# Antibody mutations against a DUF5615 domain-containing protein

The target is a bacterial DUF5615 domain-containing protein: MTIRLYLDEDVRPLLATVLRSRGYDVLTAAEAGRTGEPDLNQLEYAASEGRAFVTHNIRDFQRLAKEYGQQGLRHGGIVFAPQMPFKDLLRLTLRMLSQVGEEAFQDRVEWLTRFHG

The starting antibody Fv, numbered sequentially along each chain, is: VH: EVQLQESGPSLVKPSQTLSLTCSVTGDSIEYYMSSWIRKFPGNKLEYMGYIYYDGDTYYHPSLKSRISITRDTSKNQYYLQLNSVTTEDTATYYCARNSGSYWGQGTSVTVSS VL: DIVLTQSPATLSVTPGDSVSLSCRASQSVSDDLHWYQQKSHESPRLLIKYASRLVSGIPSRFSGSGSGTDFTLSINSVETEDFGMYFCQQEFDDPYTFGGGTKLEIK

Folding the sequences together gives this model.
Amino acid sequence: MTIRLYLDEDVRPLLATVLRSRGYDVLTAAEAGRTGEPDLNQLEYAASEGRAFVTHNIRDFQRLAKEYGQQGLRHGGIVFAPQMPFKDLLRLTLRMLSQVGEEAFQDRVEWLTRFHG
Amino acid sequence: EVQLQESGPSLVKPSQTLSLTCSVTGDSIEYYMSSWIRKFPGNKLEYMGYIYYDGDTYYHPSLKSRISITRDTSKNQYYLQLNSVTTEDTATYYCARNSGSYWGQGTSVTVSS
Amino acid sequence: DIVLTQSPATLSVTPGDSVSLSCRASQSVSDDLHWYQQKSHESPRLLIKYASRLVSGIPSRFSGSGSGTDFTLSINSVETEDFGMYFCQQEFDDPYTFGGGTKLEIK
Repeated sequence: MTIRLYLDEDVRPLLATVLRSRGYDVLTAAEAGRTGEPDLNQLEYAASEGRAFVTHNIRDFQRLAKEYGQQGLRHGGIVFAPQMPFKDLLRLTLRMLSQVGEEAFQDRVEWLTRFHG
Repeated sequence: EVQLQESGPSLVKPSQTLSLTCSVTGDSIEYYMSSWIRKFPGNKLEYMGYIYYDGDTYYHPSLKSRISITRDTSKNQYYLQLNSVTTEDTATYYCARNSGSYWGQGTSVTVSS
Repeated sequence: DIVLTQSPATLSVTPGDSVSLSCRASQSVSDDLHWYQQKSHESPRLLIKYASRLVSGIPSRFSGSGSGTDFTLSINSVETEDFGMYFCQQEFDDPYTFGGGTKLEIK
């Protein structure tokens, strides 16, 4: 089972477009009609859909991920992506999707940069 | 709350090097793209360059021979050096983060004899 | 460089009018187009990201539309606080560039 993604509103929409053209299941906060909702609501939605949450907002979502773990709450995975050129963002995301399945990714908190090679 | 603050000289002589510092509070600069942008008289805005999370940089082609952007994550600061300035470099200089979501208040720099 | 051409250069309106500001790119920038407001003696303020996504805390009278090369910022019922400069900015390709700006002023 391939990881399904939920992209935070600050992630370039082009990532979703390219990943979907490659056959991956990707939803953006804008497509879900959730642009501007609080960070906790975004994470809760991604978790309810079983989607891994991808964000550039490192500080706020590091705090929320820690709170989720302490409360024993479940999620489809959380991915921290530093701000990088689009080609690197795409390459690392494709490597992550190829290396880890959806079941194994549940409740994981990962840095996208872990997938350099 | 994330805040950015520019500091440096307000007056620089032609042919000298302009050096500016952006001090960031409220969040680490380590994982974000950090930018320098300037506004010329007449309201033209120009991205000068940016430094990525891994220290790699991009510079505007017209500035590439004389610009340097560096950072010090332990001080939560990043820096602009612009060599061999001319009066055409007179502008308000801004530091910014997250593609311009957070901006410093700007610092006015005049290049004059 | 991707050139962003904003029109009109100046737009004189009365509070309560609805207006549209245009930004045309010299080549497609997909949805990677942002809108900023800058008032005198202030830093630019992000209004719209990715062509149409309203930034949190920005009044709903602001909206953005377009994709590719033609983009519009709309202000429904201009308020006195809205007067100032408006810039579009693309993040599609290096170097990132701004438009020349539209000055929104009181008639």

All structures and binding changes here are computed predictions, not measurements.

1. Is predicted binding gained or reduced with heavy N98S and light S30H? Gained. In CDR-H3, heavy Ser98 uses its backbone to hydrogen-bond to target Gln83, the same partner Asn98 had. In CDR-L1, light Ser30 had no stable contact, whereas the larger histidine reaches target Leu14. That added packing may help, though neither mutation is tested alone. This variant becomes the parent sequence.

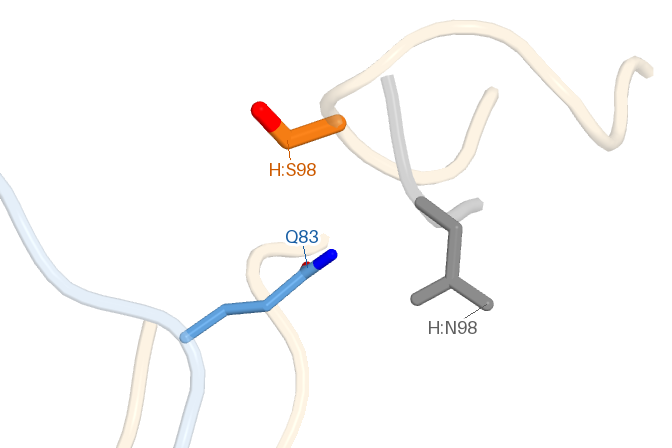
Heavy N98S is shown beside target Gln83, with the old side chain gray, the new one orange and the target blue. These views use one predicted model apiece and draw its polar contacts as dashes; the description keeps to bonds found in a majority of the models.

2. Might the heavy Y53W and light Y50K variant be expected to bind more poorly? Yes, much poorer binding is expected, and no reliable complex emerges. Heavy Tyr53 in CDR-H2 lay against target Pro82, Met84 and Thr113, and light Tyr50 in CDR-L2 against target Arg12 and Pro13. Tryptophan may be too bulky, or lysine may be repelled by the arginine. The parent sequence stays.

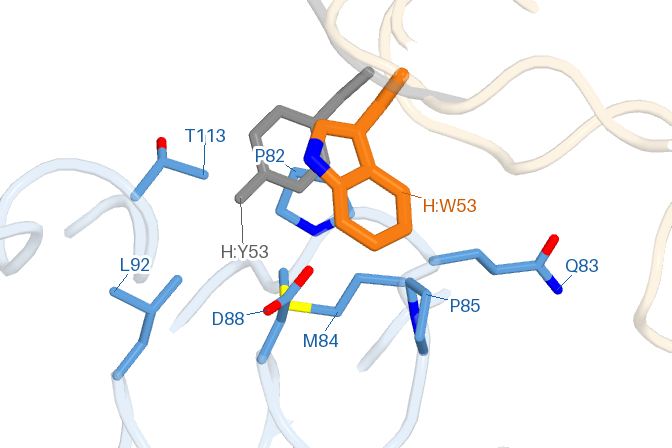
Heavy Y53W is overlaid on the parent complex near target Pro82, Met84 and Thr113.

3. Do heavy Y53F and light E91L leave predicted binding better or worse than in the parent sequence? Far worse, so both are dropped. Heavy Phe53 keeps the tyrosine's packing partners, and light Leu91 in CDR-L3 keeps the backbone hydrogen bond to target Arg12. Elsewhere, heavy Ser98 loses its bond to target Gln83 and light Asp31 leaves target Pro13. The contacts at the mutated sites do not explain so large a decline.

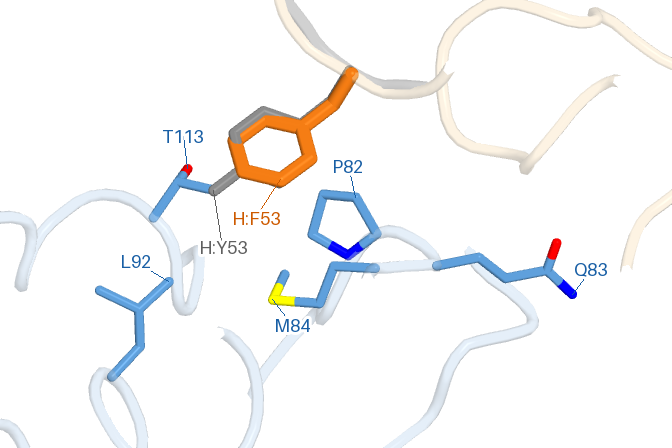
Heavy Y53F is shown with target Pro82, Met84 and Thr113.

4. Would you estimate that heavy Y50N/Y52N improves, impairs or maintains binding? It likely impairs it. Both CDR-H2 tyrosines lay against target Pro85, and Tyr52 also covered target Met84. Heavy Asn50 makes no lasting contact, and Asn52 only grazes this patch. Small polar amides probably cover a nonpolar surface less well than aromatic rings do. The parent sequence is retained.

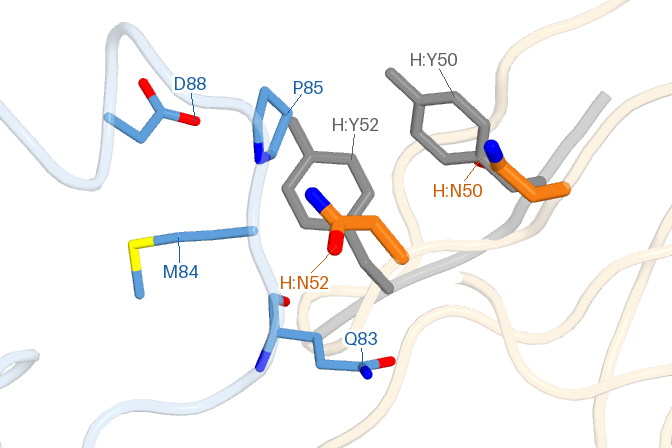
Heavy Y50N/Y52N is shown near target Gln83, Met84, Pro85 and Asp88.

5. Is modelled binding gained or reduced with light K49S/E91N? Sharply reduced, with no dependable pose, so neither mutation is kept. Light Lys49, a framework residue, sat at the edge of target Glu9 and Asp10, while the backbone of light Glu91 bonded to target Arg12. Removing a positive charge beside two acids could be costly, but this round cannot separate that from the effect of asparagine.

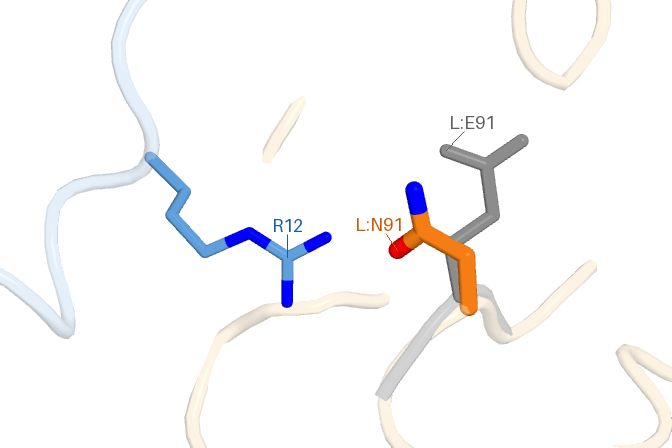
Light E91N is overlaid on the parent complex beside target Arg12.

6. Might light Y50R/R53L be expected to weaken binding? Yes, greatly, and the model cannot place the antibody with confidence. In CDR-L2, light Tyr50 rested on target Arg12 and Pro13, and light Arg53 donated a hydrogen bond to the backbone of target Glu9. Leucine's side chain cannot make that bond, and the new arginine would put like charges together. Either could contribute, and both are discarded.

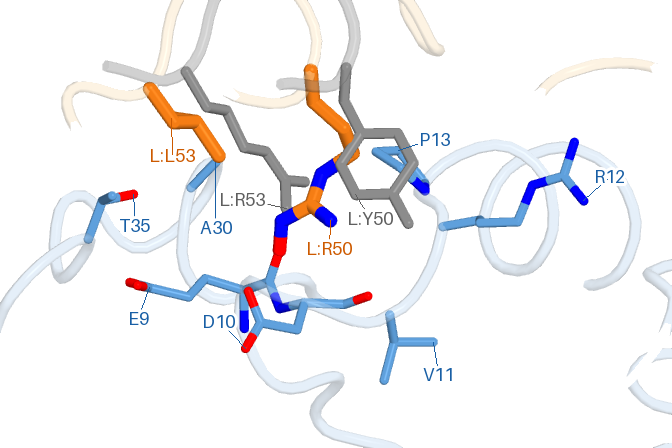
Light Y50R/R53L is shown with target Glu9, Asp10, Arg12 and Pro13.

7. Does heavy M33I leave the antibody binding better or worse, by prediction? Far worse, and it is not kept. Heavy Met33 in CDR-H1 bonded through its backbone to target Gln83 and packed against Gln83 and Met84. Isoleucine merely brushes target Pro85 and Asp88. The pose shifts, taking heavy Tyr31 off target Ile58 and Pro82. Isoleucine branches close to the backbone, so it may not fit where flexible methionine does.

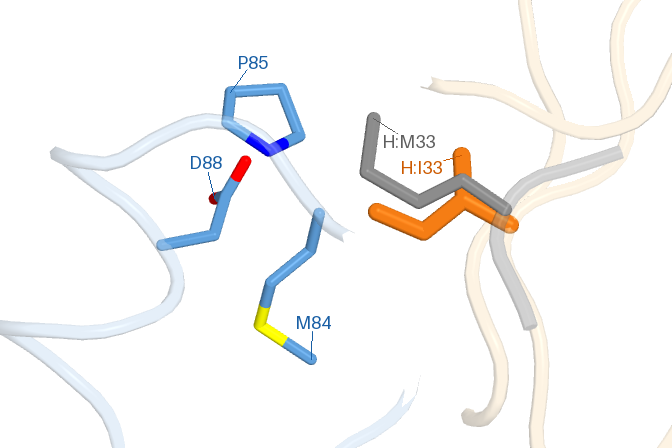
Heavy M33I is shown in an overlay with target Met84, Pro85 and Asp88.

8. Is heavy Y50R likely to improve, impair or maintain binding? It likely improves it. Heavy Tyr50 touched target Pro85, while the arginine has no persistent target contact. Elsewhere, heavy Ser98 trades its backbone bond to target Gln83 for a side-chain bond, and light Arg53 settles against target Ala30, though heavy Met33 leaves target Met84. The benefit may be indirect, as the contacts offer no clear cause. Heavy Arg50 joins the parent sequence.

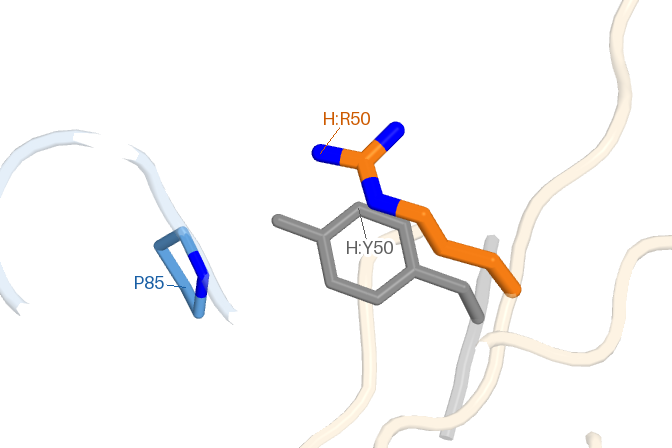
Heavy Y50R is shown near target Pro85.

9. With heavy Arg50 present, is predicted binding gained or reduced with heavy M33I? Greatly reduced again. The methionine's backbone bond and packing with target Gln83 disappear, and isoleucine only skims target Met84 and Asp88 in a different pose. The same result in two backgrounds suggests that shape matters here as well as hydrophobicity. Heavy Met33 stays.

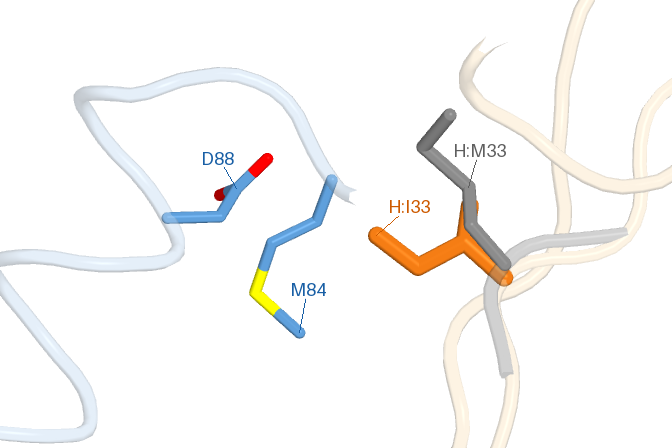
Heavy M33I is shown in an overlay with target Met84 and Asp88.

10. Might the heavy R50Y and light P95S variant be expected to bind more poorly? Yes, poorer binding is expected. Neither position holds a steady target contact before or after, but heavy Ser98 loses its hydrogen bond to target Gln83. This agrees with an indirect benefit from heavy Arg50, although removing a rigid proline from CDR-L3 could also matter. The parent sequence is unchanged.

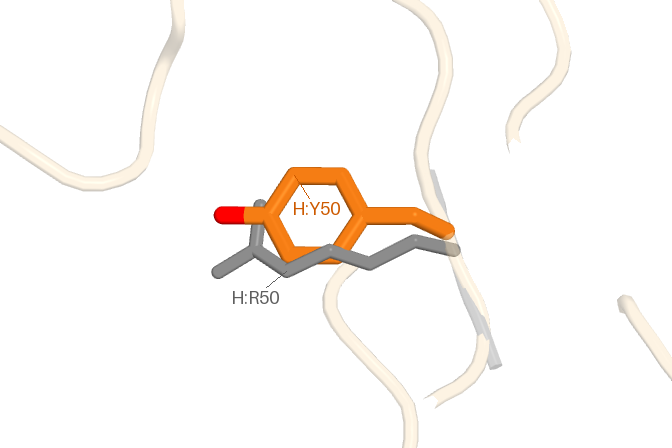
Heavy R50Y is shown, with no target residue close enough to draw.

11. Does light L54F/E91A leave modelled binding better or worse than in the parent sequence? Better. Light Phe54 in CDR-L2 grazes target Thr35, as leucine did, and now Glu9 too. Light Ala91, like the glutamate, scarcely meets target Arg12. The clearer changes lie elsewhere: light Lys49 gains packing with target Glu9 and a salt bridge to Asp10, and light Tyr50 packs against that aspartate. CDR-H1 gives up some contacts with target Ile58 and Arg59. A closer light-chain fit may outweigh those losses, and both mutations are carried forward.

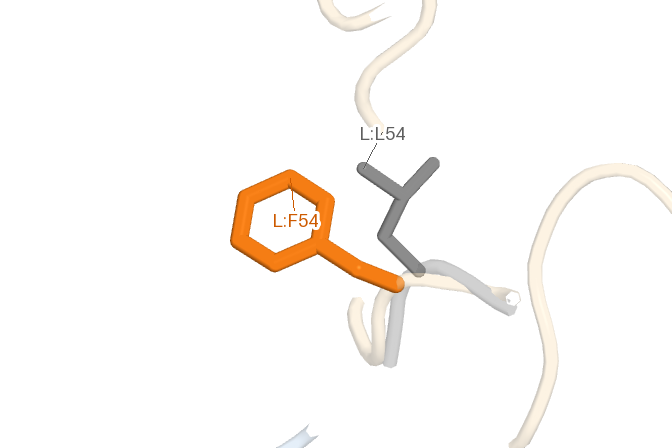
Light L54F is shown, with no target residue close enough to draw.

12. Would you estimate that heavy S28R and light Y50K improve, impair or maintain binding? They likely impair it severely. Heavy Ser28 in CDR-H1 touched target Arg59. Light Tyr50 bonded to the backbone of target Asp10 and covered Asp10, Arg12 and Pro13. Neither replacement holds a contact, and the pose moves. Each puts a positive charge where a target arginine was close, so repulsion is plausible at either site. Neither is adopted.

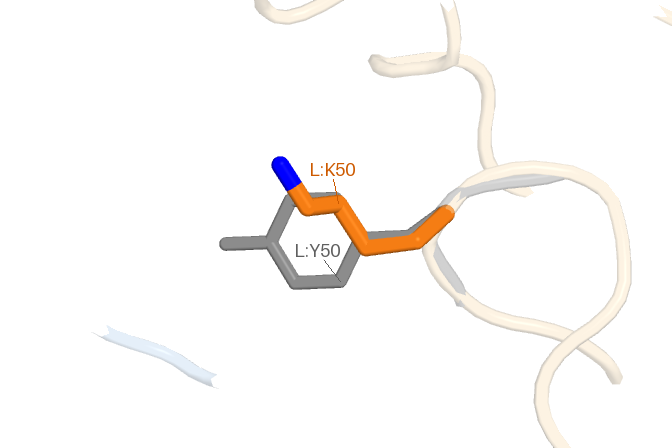
Light Y50K is shown in an overlay, with no target residue close enough to draw.

13. Is predicted binding gained or reduced with heavy Y53W alone? Markedly reduced. Tryptophan still meets target Pro82 and Thr113 but loses the tyrosine's contact with Met84. Heavy Tyr31 also leaves target Pro82, and heavy Tyr32 and Ser98 lose their hold on target Gln83. The larger ring seems to unsettle its neighbors, and it could by itself account for the decline in round 2. Heavy Tyr53 remains.

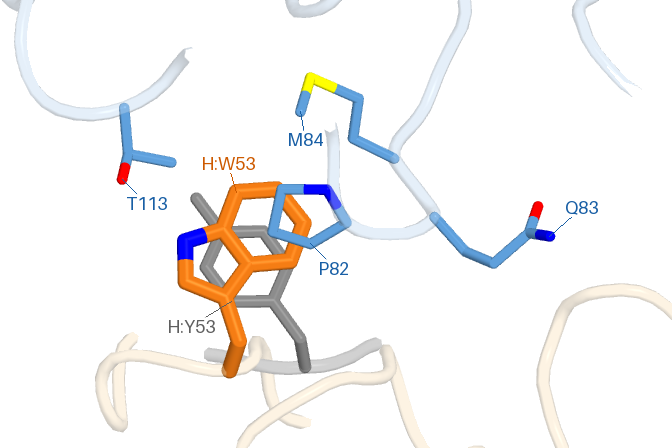
Heavy Y53W is shown with target Pro82, Gln83, Met84 and Thr113.

14. Might light D32E be expected to bind more poorly? No, binding should be similar. Glutamate preserves this CDR-L1 position's salt bridge with target Arg12, so the site appears to accept either length of acid. Other contacts trade off: heavy Glu30 pairs with target Arg59, for example, while light His30 loses a hydrogen bond to target Thr17. The parent sequence keeps light Asp32.

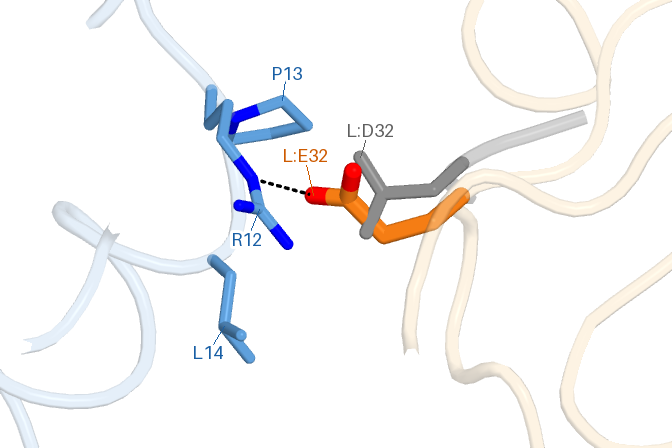
Light D32E is shown with target Arg12, Pro13 and Leu14.

15. Does heavy S98H leave predicted binding better or worse than in the parent sequence? Far worse, with no trustworthy pose. Heavy Ser98 hydrogen-bonded to target Gln83, as asparagine did at the start. Histidine can also form such bonds, but its ring probably needs more room than this site offers. Serine is retained.

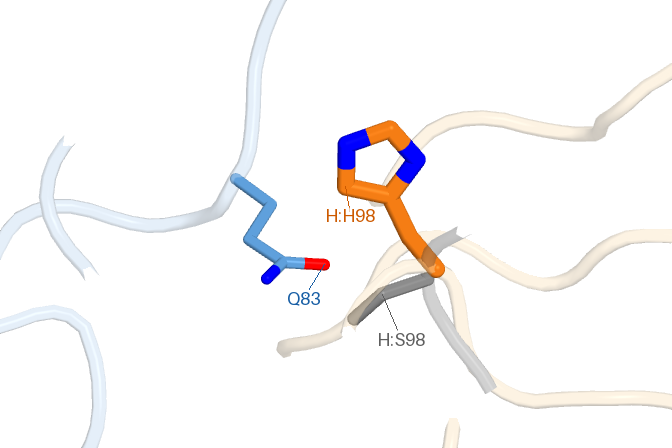
Heavy S98H is overlaid on the parent complex beside target Gln83.

The best design comes from round 11 and carries heavy Y50R/N98S and light S30H/L54F/E91A. It has a confidently modelled interface and is predicted to bind far better than the starting antibody.

Its sequence is: VH: EVQLQESGPSLVKPSQTLSLTCSVTGDSIEYYMSSWIRKFPGNKLEYMGRIYYDGDTYYHPSLKSRISITRDTSKNQYYLQLNSVTTEDTATYYCARSSGSYWGQGTSVTVSS VL: DIVLTQSPATLSVTPGDSVSLSCRASQSVHDDLHWYQQKSHESPRLLIKYASRFVSGIPSRFSGSGSGTDFTLSINSVETEDFGMYFCQQAFDDPYTFGGGTKLEIK

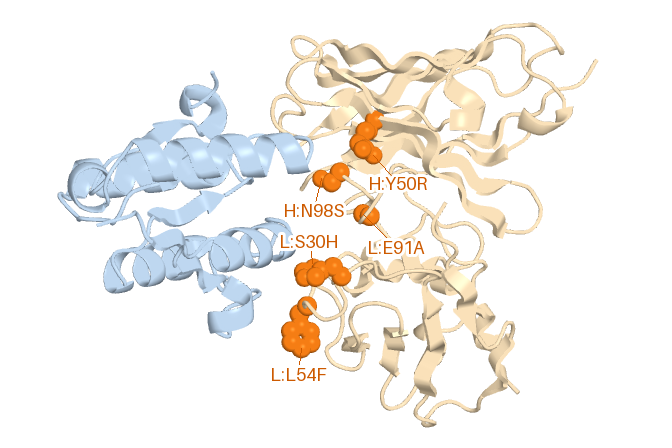
The final complex is shown with the target pale blue, the antibody pale orange and the mutated side chains as orange spheres.

The predictions favor a heavy chain fitted closely around target Pro82 through Pro85. Target Gln83 takes hydrogen bonds from the backbones of heavy Tyr31 and Met33 and from a small polar side chain at heavy 98. Unbranched methionine suits heavy 33, while tyrosines at heavy 31, 32, 52 and 53 supply the packing. Arginine is preferred to tyrosine at heavy 50 despite making no steady contact.

On the light chain, the predictions favor complementary charge and ring packing: an acid at 32 for target Arg12, Lys49 and Arg53 toward target Glu9 and Asp10, and Tyr50 across target Asp10, Arg12 and Pro13. Light His30 adds contact with target Leu14 and Thr17, and light Phe54 and Ala91 are supported only as a pair.

The clearest mutations to avoid are heavy M33I, Y53W and S98H, each predicted to be very damaging alone. Positive residues at light 50 also fare poorly every time, though always alongside another mutation.